# A Three-Helix Minibinder Against Ribosome-Binding Factor A

The target is ribosome-binding factor A from an Acidobacteriota bacterium, a protein that helps bacteria mature the small ribosomal subunit. The sequence shown may be only one domain of it. The binder is a 93-residue minibinder built from three helices.

Target sequence: MQPSRRPQRIALQIQHEVSVMISRDMKDRRVGFVTVTGVQMSPDLRHARIFVSLMGSEEEKKESMDTLTHAAGWIRRELGQRIRMKFVPEIAFLTDTSQDYGRHIDELIDKIHGNTDE

Starting design: MEEELYRILDRLERIQEKIEALPEDFTADQVAELRSLTERLAEAIEEAAAKLPEMRDPRARMGAQTFINNYRTIRNVAFQQLEFMEEDLAAAQ

Predicted structure:
């Protein structure tokens, strides 16, 4: 086993579990149209940044992010039960538009499919 | 009119349930079965994506796109986890 790869493995587990939670809660429309696009773990495993792509109007996107942020404590507790970590990282949700790999694609999608008009 | 797409989405969830029901022992046989199920999930995802343009209602299309994108994430993560498991099996020899 490669100890230097542990943050990568944990990030994958978090991405999987949060994606499942979101896909199952979307039927109730509590979180809105949310996709998890990536997770970055801090090297000390104490913090996880969960990147999301949001769909809908700008108002709906704000509501989705507010809902995720408000639920962060609950989501963190659910992760602890599902992954069985020694201690569960603090989590923060960020839009993918501000980060290294997602911003360019989101800008292209917005221009092509009309976030500018509706 | 979106009935075929919803059938495919139901199949996605059934495949994911089978994946979740696998024993956590991760023997070579279990890893091979997980890979087979993940490949079937990947096929169903792209079948659903191919039907997405047939949805005329923009809001329904957005919802279906979001479900499909979440399953693409689940698929991508599952393949990366399979790579780790296969490396671990190889290293144990």
């Amino acid at each position: 086993m490669q100890p230097s790869r542990r943050p990568q493995r944990i990030a994958l587990q978090i991405q999987h579990e949060v994606s499942v939670m979101i896909s199952r809660d979307m039927k109730d429309r509590r979180v809105g149209f949310v996709t998890v696009t990536g997770v970055q773990m801090s090297p000390d495993l104490r913090h996880a940044r969960i990147f999301v792509s949001l769909m809908g109007s700008e108002e709906e996107k704000k509501e989705s992010m507010d809902t995720l942020t408000h639920a962060a404590g609950w989501i963190r507790r659910e992760l602890g039960q599902r992954i069985r970590m020694k201690f569960v990282p603090e989590i923060a949700f960020l839009t993918d538009t501000s980060q290294d790999y997602g911003r360019h694609i989101d800008e292209l999608i917005d221009k092509i499919h009309g976030n500018t008009d509706e | 009119m979106e009935e075929e797409l919803y059938r495919i989405l139901d199949r996605l969830e059934r495949i994911q349930e089978k994946i979740e029901a696998l024993p956590e022992d991760f023997t070579a046989d279990q890893v091979a079965e997980l890979r087979s199920l993940t490949e079937r999930l990947a096929e169903a995802i792209e079948e659903a994506a191919a039907k997405l343009p047939e949805m005329r209602d923009p809001r329904a299309r957005m919802g279906a796109q979001t479900f499909i994108n979440n399953y693409r994430t689940i698929r991508n993560v599952a393949f990366q986890q399979l790579e780790f498991m296969e490396e671990d099996l190889a290293a144990a020899q």

Every structure here is modelled, and each verdict on binding is drawn from interface scores on those models, not from an experiment.

In the starting design, helix 3 of the binder does most of the work. Near its beginning, binder R59 pairs with target E60 and rests on F33, though it also sits near target R29, a like charge. Binder M62 covers F33, M55 and G56. Midway along, binder N70 and T73 hydrogen-bond to the target's backbone at V34 and V36, while I74 and V77 cover a patch that includes L12, H16, S19 and V20. At the far end, binder F84 lies over R5, R9 and L12, and E87 and D88 pair with R5 and R9. Helix 1 adds a single salt bridge, from binder E20 to target R24. Each candidate below changes the incumbent, meaning the best design so far.

1. Q: Briefly: I74L/Q80M/F84N, all on helix 3, and predicted binding?

A: Improves it, plainly. L74 keeps the old contacts with target S19 and V20 and adds H16. M80 still covers L12, as Q80 did. N84 gives up R5 and L12 and keeps only R9. Elsewhere, binder E20 now rests on H16, and R59 no longer crowds R29. The wider reach of L74 may help, but three changes arrive together and none can be credited alone. The new incumbent carries L74, M80 and N84.

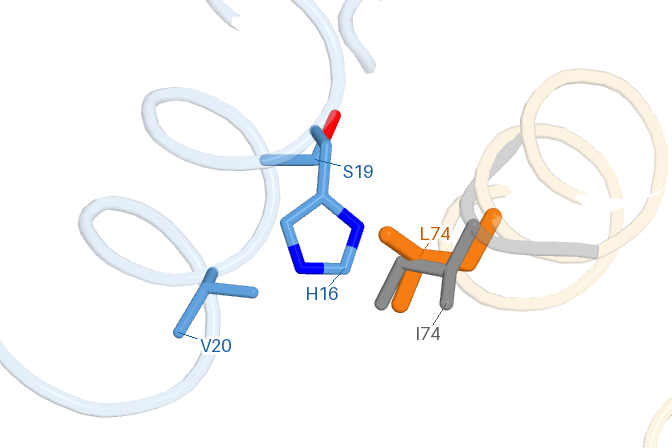
Close-up of I74L, with the old side chain in gray, the new one in orange and target residues H16, S19 and V20 in blue. Here and below, any dashes link polar atoms that lie close in one sampled model; the text follows the consensus of the predictions, so the two can differ.

2. Q: If Y6F/Q81F were adopted, one change on helix 1 and one on helix 3, would it be worth keeping for binding purposes?

A: No, predicted binding declines sharply with it. In the incumbent, binder Y6 has no lasting contact with the target, and Q81 only grazes L12. With both changed to phenylalanine, the model cannot settle on a placement for the binder, so there are no new contacts to read. Swapping polar Q81 for a bulky aromatic may disturb the fit, but the pair is not separated here. The incumbent stays.

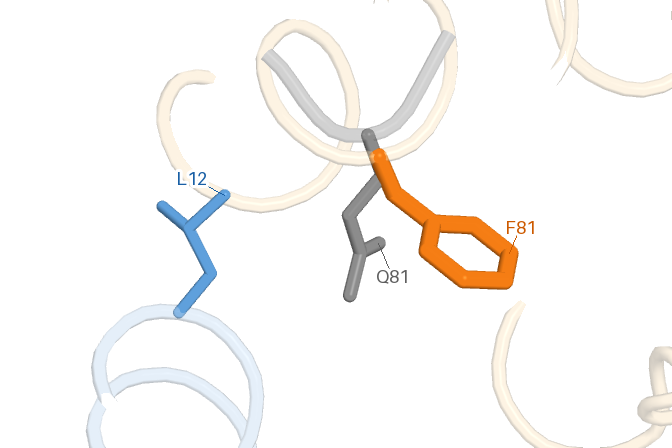
Close-up of Q81F, the variant laid onto the earlier design's pose, with target residue L12.

3. Q: If you can, please tell me: with the Y6F/Q65E/Q81F variant, does the binder become less sticky toward the target?

A: Yes, much less sticky, by prediction. This candidate repeats the previous pair and adds a change at binder Q65, a helix 3 residue that lies against target M55. Again the model finds no dependable docking, so what E65 would do there cannot be seen. The result cannot be pinned on the new glutamate, since the other two changes already fared badly without it. The incumbent stays.

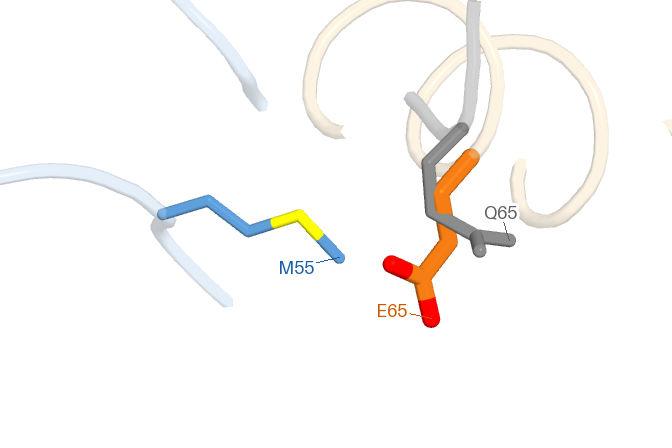
Close-up of Q65E, with target residue M55.

4. Q: Briefly: E20P/Q65M/N70D/L74A and predicted binding?

A: Impairs it, by a large margin. E20 is on helix 1 and touches target H16; the other three are on helix 3. Q65 covers M55, N70 hydrogen-bonds to the backbone of V34 and rests on T35, and L74 covers H16, S19 and V20. No trustworthy pose remains after the changes. Alanine is much smaller than leucine, so L74A probably leaves part of that patch uncovered, but four changes share the blame. The incumbent stays.

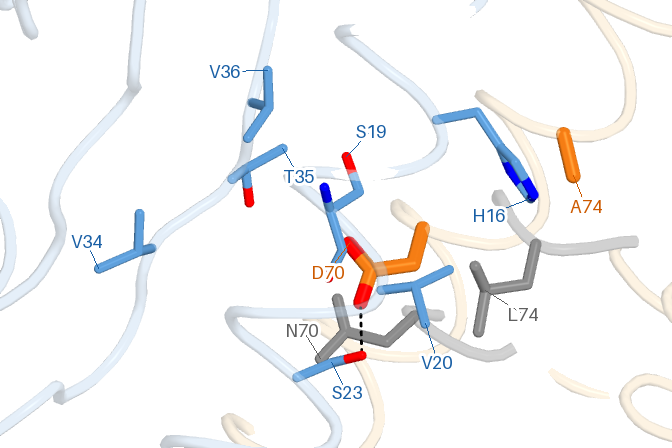
Close-up of N70D and L74A, with target residues H16, S19, V20, S23, V34, T35 and V36.

5. Q: If P58E/Q81F were adopted, both on helix 3, would it be worth keeping for binding purposes?

A: No, predicted binding declines sharply with it. This time the binder does dock in the model. Position 58 has no steady contact with the target either before or after. F81 lies over target R9 and L12, where Q81 only brushed L12. So the phenylalanine gains contact and the candidate still falls far behind. The contacts do not explain why. The incumbent stays.

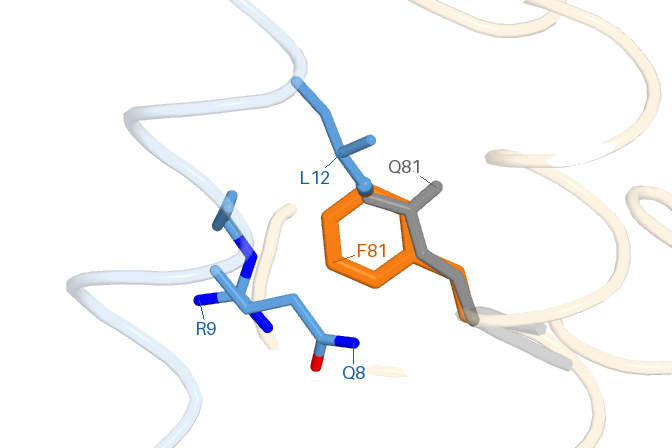
Close-up of Q81F, the old binder laid onto the new pose, with target residues Q8, R9 and L12.

6. Q: If you can, please tell me: with the Y6F/Q81F/M85F variant, does the binder become less sticky toward the target?

A: Yes, far less sticky, as modelled. Binder M85, near the end of helix 3, has no steady contact with the target in the incumbent, and neither does Y6; Q81 just reaches L12. With three phenylalanines in place, the docking is too uncertain to interpret. Adding M85F does not rescue the Y6F/Q81F pair, and its own effect stays hidden. The incumbent stays.

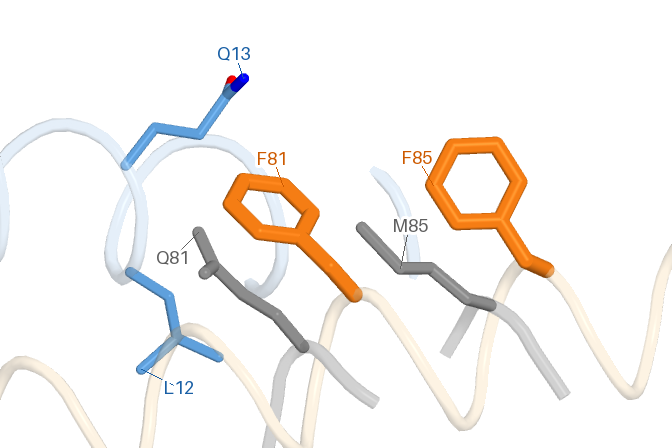
Close-up of Q81F and M85F, with target residues L12 and Q13.

7. Q: Briefly: G63A/M80Q/Q81F, all on helix 3, and predicted binding?

A: Impairs it, plainly. A63 grazes target F33 just as G63 did. Q80 loses the hold that M80 had on L12, while F81 covers Q8 and R9. The whole binder shifts in the model. Binder L12 and Q16 now meet target H16, and I19 meets R9, but E20 leaves H16, R59 loses its salt bridge with E60, and Q65 leaves M55. Losing that charge pair probably costs something, though no single change can be blamed. The incumbent stays.

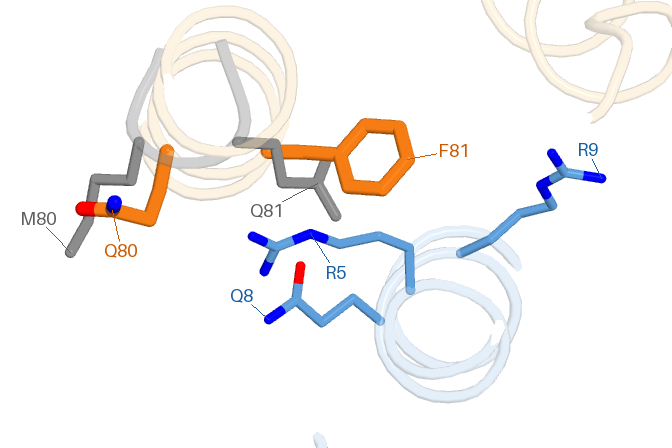
Close-up of Q81F and M80Q, the old binder laid onto the new pose, with target residues R5, Q8 and R9.

8. Q: If R59E/Q81F were adopted, both on helix 3, would it be worth keeping for binding purposes?

A: No, predicted binding declines sharply with it. Binder R59 pairs with target E60 and rests on F33. Glutamate reverses the charge, so it would likely repel E60 where arginine attracts it. The model offers no reliable pose to confirm this, and Q81F is present as well, so the blame is shared. The incumbent stays.

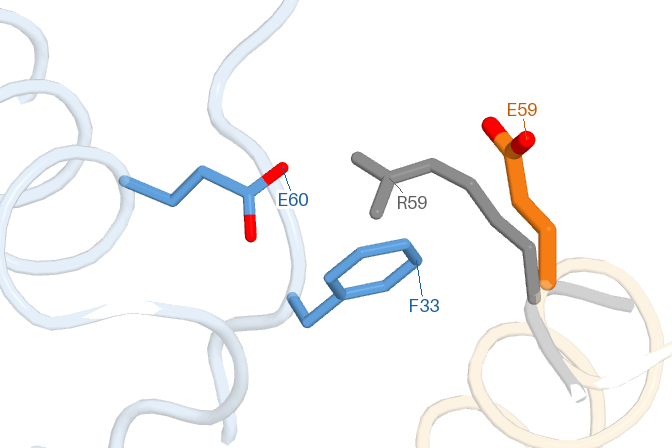
Close-up of R59E, the variant laid onto the earlier design's pose, with target residues F33 and E60.

9. Q: If you can, please tell me: with the E13V/L74F variant, does the binder become less sticky toward the target?

A: Yes, much less sticky, by prediction. Binder E13, on helix 1, lightly touches target R24, and valine removes its negative charge. L74, on helix 3, covers H16, S19 and V20, and phenylalanine is bulkier and flatter. That ring may not fit where leucine does, but the docking is unresolved and the two changes are not separated. The incumbent stays.

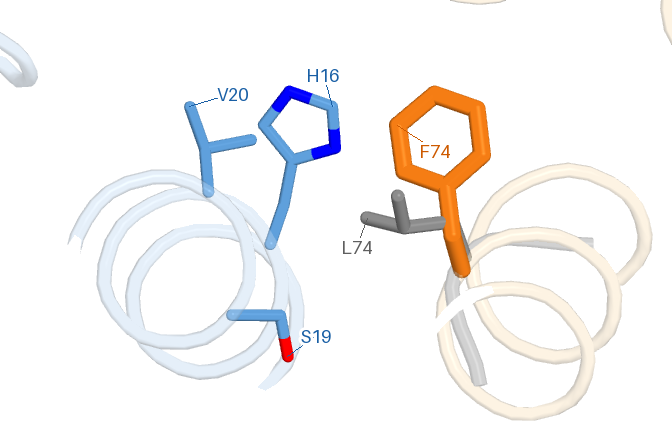
Close-up of L74F, the variant laid onto the earlier design's pose, with target residues H16, S19 and V20.

10. Q: Briefly: M62A/N70Q/L74Q/N84W, all on helix 3, and predicted binding?

A: Impairs it, by a large margin. Before the change, M62 covers target F33, M55 and G56, N70 bonds to the backbone of V34 and touches T35, L74 covers H16, S19 and V20, and N84 touches R9. Afterwards the model commits to no arrangement. M62A and L74Q both take away greasy surface, a likely cost, but four changes at once cannot be ranked. The incumbent stays.

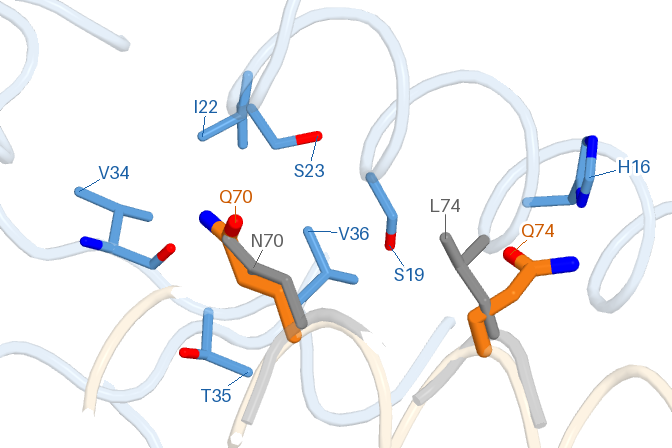
Close-up of N70Q and L74Q, the variant laid onto the earlier design's pose, with target residues H16, S19, I22, S23, V34, T35 and V36.

11. Q: If R59K/N84D were adopted, both on helix 3, would it be worth keeping for binding purposes?

A: No, predicted binding declines sharply with it. Lysine keeps the positive charge that binder R59 offers to target E60, and aspartate at 84 would bring a negative charge near R9. On charge alone neither looks harmful, and with no settled pose there are no contacts to explain the drop. The incumbent stays.

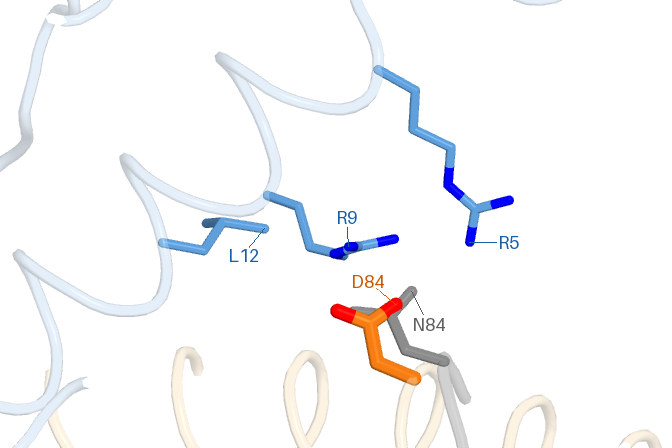
Close-up of N84D, with target residues R5, R9 and L12.

12. Q: If you can, please tell me: with the E20D/A60E/L74I/N84F variant, does the binder become less sticky toward the target?

A: Yes, plainly less sticky, as modelled. On helix 1, D20 trades E20's contact with target H16 for a salt bridge to R24. On helix 3, position 60 touches nothing steadily before or after, I74 keeps S19 and V20 but loses H16, and F84 covers R5, R9 and L12. Binder Q16 also gains V20, and N70 now bonds to the backbone of V36. Against that, Q65 leaves M55 and N69 leaves T35. These losses may outweigh the gains, but the contacts do not settle it. The incumbent stays.

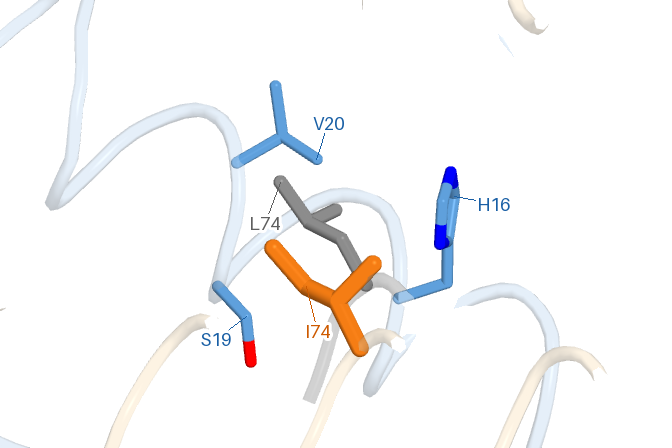
Close-up of L74I, with target residues H16, S19 and V20.

13. Q: Briefly: M62D/T66K/L74F, all on helix 3, and predicted binding?

A: Impairs it, by a large margin. Binder M62 covers target F33, M55 and G56, T66 lies on F33 and V34, and L74 covers H16, S19 and V20. M62D and T66K would put charges against a mostly greasy surface, which is probably unfavorable. The binder has no clear seat in the model, and L74F comes along too, so the shares cannot be divided. The incumbent stays.

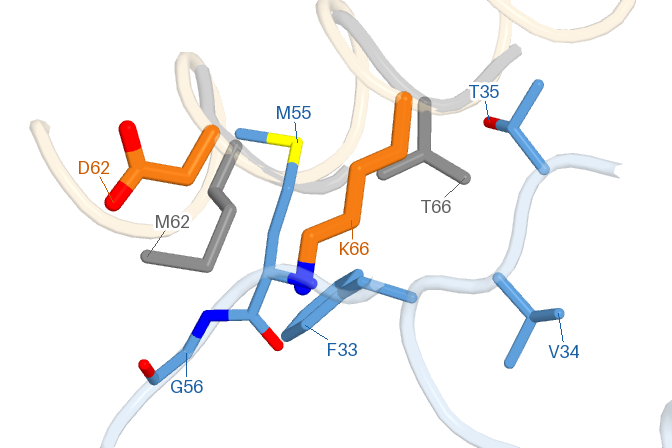
Close-up of T66K and M62D, the variant laid onto the earlier design's pose, with target residues F33, V34, T35, M55 and G56.

14. Q: If Q16N/N70L/L74A were adopted, one change on helix 1 and two on helix 3, would it be worth keeping for binding purposes?

A: No, predicted binding declines sharply with it. Binder Q16 only skims target H16. N70 hydrogen-bonds to the backbone of V34, and leucine's side chain cannot form such a bond, so that link is probably lost. L74A also shrinks the side chain facing H16, S19 and V20. The model gives no firm docking, and the three changes stay entangled. The incumbent stays.

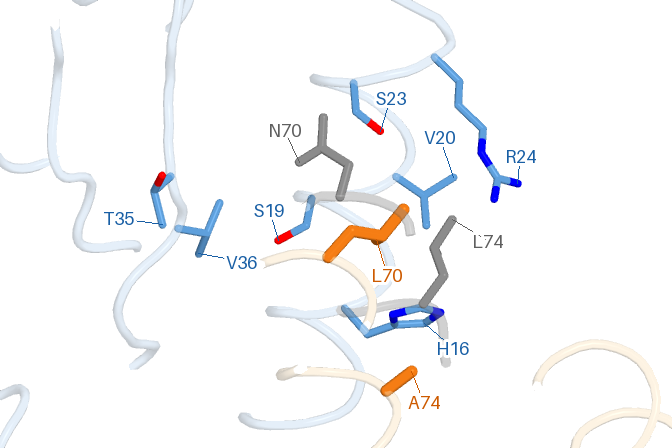
Close-up of N70L and L74A, with target residues H16, S19, V20, S23, R24, T35 and V36.

15. Q: If you can, please tell me: with the I68T/M80Q variant, both changes on helix 3, does the binder become less sticky toward the target?

A: No, it is predicted to become far stickier. Position 68 has no steady contact with the target before or after, and Q80 covers L12 as M80 did. The visible gains are on helix 1: binder Y6 hydrogen-bonds to K27, L9 rests on R24, and D10 forms a salt bridge with R24. E20 gives up H16. The new charge pair may help, but the contacts do not show how these two changes bring it about. The new incumbent carries T68 and Q80, along with L74 and N84.

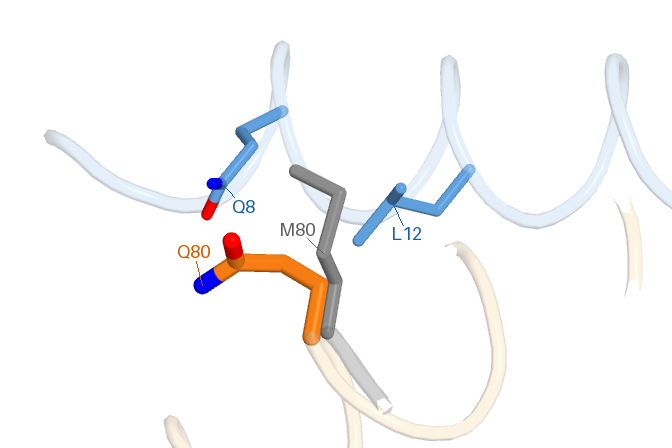
Close-up of M80Q, with target residues Q8 and L12.

16. Q: Briefly: Q65E/Q81F, both on helix 3, and predicted binding?

A: Impairs it, by a large margin. Binder Q65 lies on target M55, and E65 loses that contact. F81 moves onto Q8 and R9, where Q81 only grazed L12 and Q13. The pose shifts. Binder L12 gains H16, the backbone of I19 bonds to R9, and T73 touches T37, but Y6 loses K27, D10 loses its salt bridge with R24, and E13 leaves V20. Giving up that charge pair is a likely cost, though either change could be the trigger. The incumbent stays.

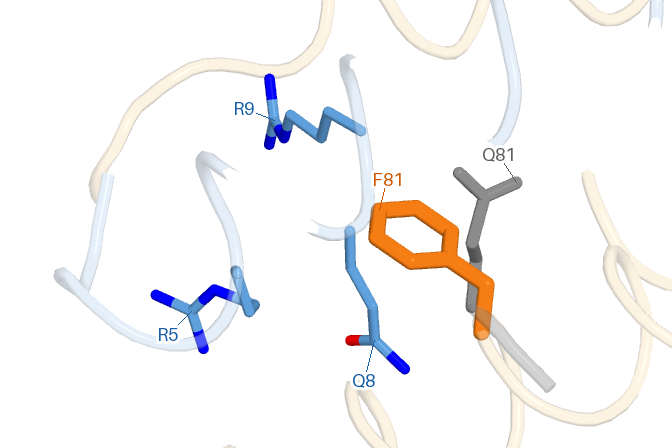
Close-up of Q81F, the old binder laid onto the new pose, with target residues R5, Q8 and R9.

17. Q: If Y6F/L37E/Q65E/Y71L were adopted, spread over all three helices, would it be worth keeping for binding purposes?

A: Yes, predicted binding plainly improves with it. On helix 1, F6 gives up Y6's hydrogen bond to target K27 and rests on R24 instead. On helix 2, position 37 has no steady contact before or after. On helix 3, E65 stays on M55 as Q65 did, and L71 drops a faint touch on S23. No contact accounts for the gain, and the four changes are not separated. The new incumbent carries all four.

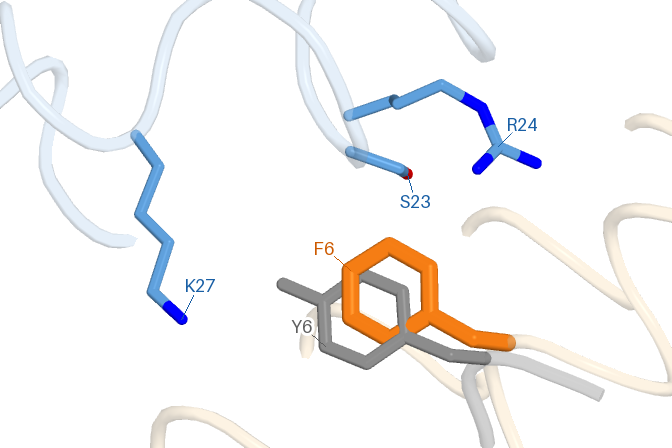
Close-up of Y6F, with target residues S23, R24 and K27.

18. Q: If you can, please tell me: with the F6Y/L74I/N84D variant, does the binder become less sticky toward the target?

A: No, about equally sticky, as modelled. On helix 1, Y6 stays on target R24 and regains the hydrogen bond to K27. On helix 3, I74 keeps S19 and V20 but loses H16. D84 forms a salt bridge with R5, while N84's hydrogen bond to Q8 and its backbone bond to R5 disappear. The gains and losses may roughly cancel. The incumbent stays.

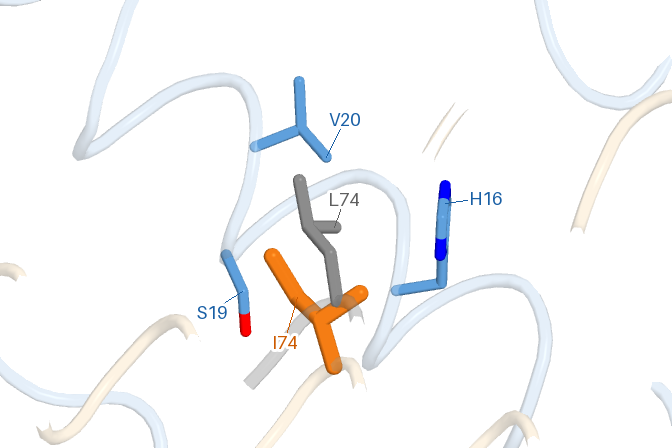
Close-up of L74I, with target residues H16, S19 and V20.

19. Q: Briefly: E13S/M62P, one change on helix 1 and one on helix 3, and predicted binding?

A: Impairs it, by a large margin. Binder E13 rests on target V20 and pairs with R24; uncharged S13 only grazes that area. P62 keeps F33 but loses M55. Nearby, R59 lets go of both F33 and E60, and E2 loses its salt bridge with K27, while N70 gains a bond to S23. The lost charge pairs probably matter, but the two changes are not separated. The incumbent stays.

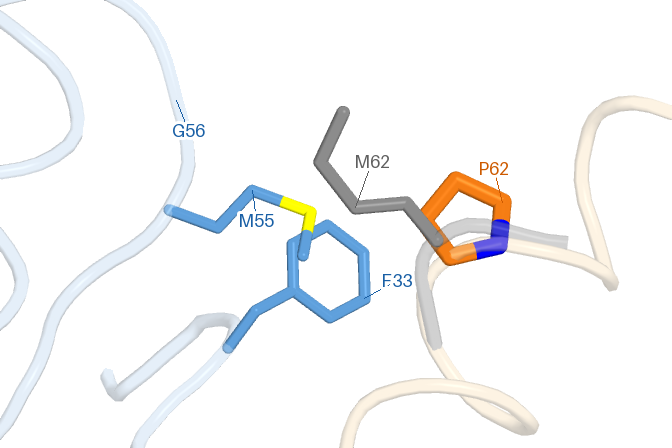
Close-up of M62P, with target residues F33, M55 and G56.

The overall best is therefore candidate 17, predicted to bind far better than the starting design. It differs from the start by Y6F, L37E, Q65E, I68T, Y71L, I74L and F84N; position 80 is back to its original glutamine.

Final design: MEEELFRILDRLERIQEKIEALPEDFTADQVAELRSETERLAEAIEEAAAKLPEMRDPRARMGAETFTNNLRTLRNVAFQQLENMEEDLAAAQ

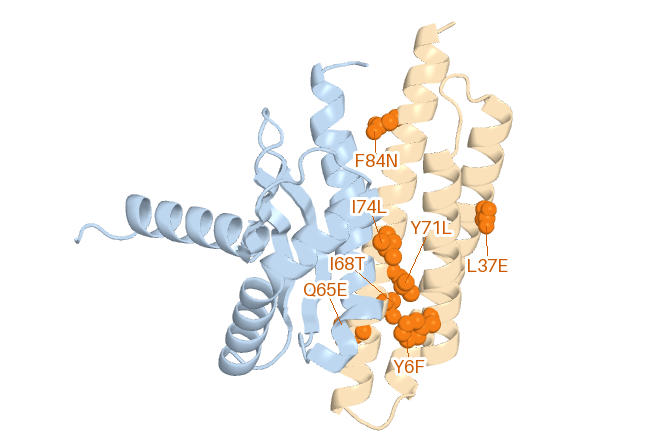
The whole final complex, target in pale blue and binder in pale orange, with the side chains that differ from the start as orange spheres.

What does this target want from a binder? The predictions favor a helix 3 that matches the target's mix of greasy, polar and charged spots. At binder position 62, a long nonpolar side chain suits target F33 and M55; alanine, aspartate and proline appear only in candidates that fall far behind. At 74, a branched aliphatic residue suits S19 and V20. Leucine also reaches H16, and isoleucine holds level in one combination but trails in another, while alanine, glutamine and phenylalanine all appear in heavy losses. At 70, asparagine is the safe choice for bonding to the target's backbone, and no replacement tried there succeeds. At 59, arginine serves E60 and F33, and neither glutamate nor lysine appears in a winner.

Helix 1 is best used for acids. In the final model, binder E2, D10 and E13 pair with target K27 and R24, and both candidates that remove E13's charge do badly. At the other end of the interface, binder E87 and D88 pair with R5. Position 84 favors something small and polar: asparagine is kept and aspartate once holds level, while phenylalanine and tryptophan appear only in losers.

The clearest warning concerns phenylalanine at 81, which loses in every combination tried, even when it gains contacts. Y6F and Q65E fail beside it, yet both appear in the final design. Almost every change here was tested in company, so these are leanings, and only an experiment could show whether any of these designs binds.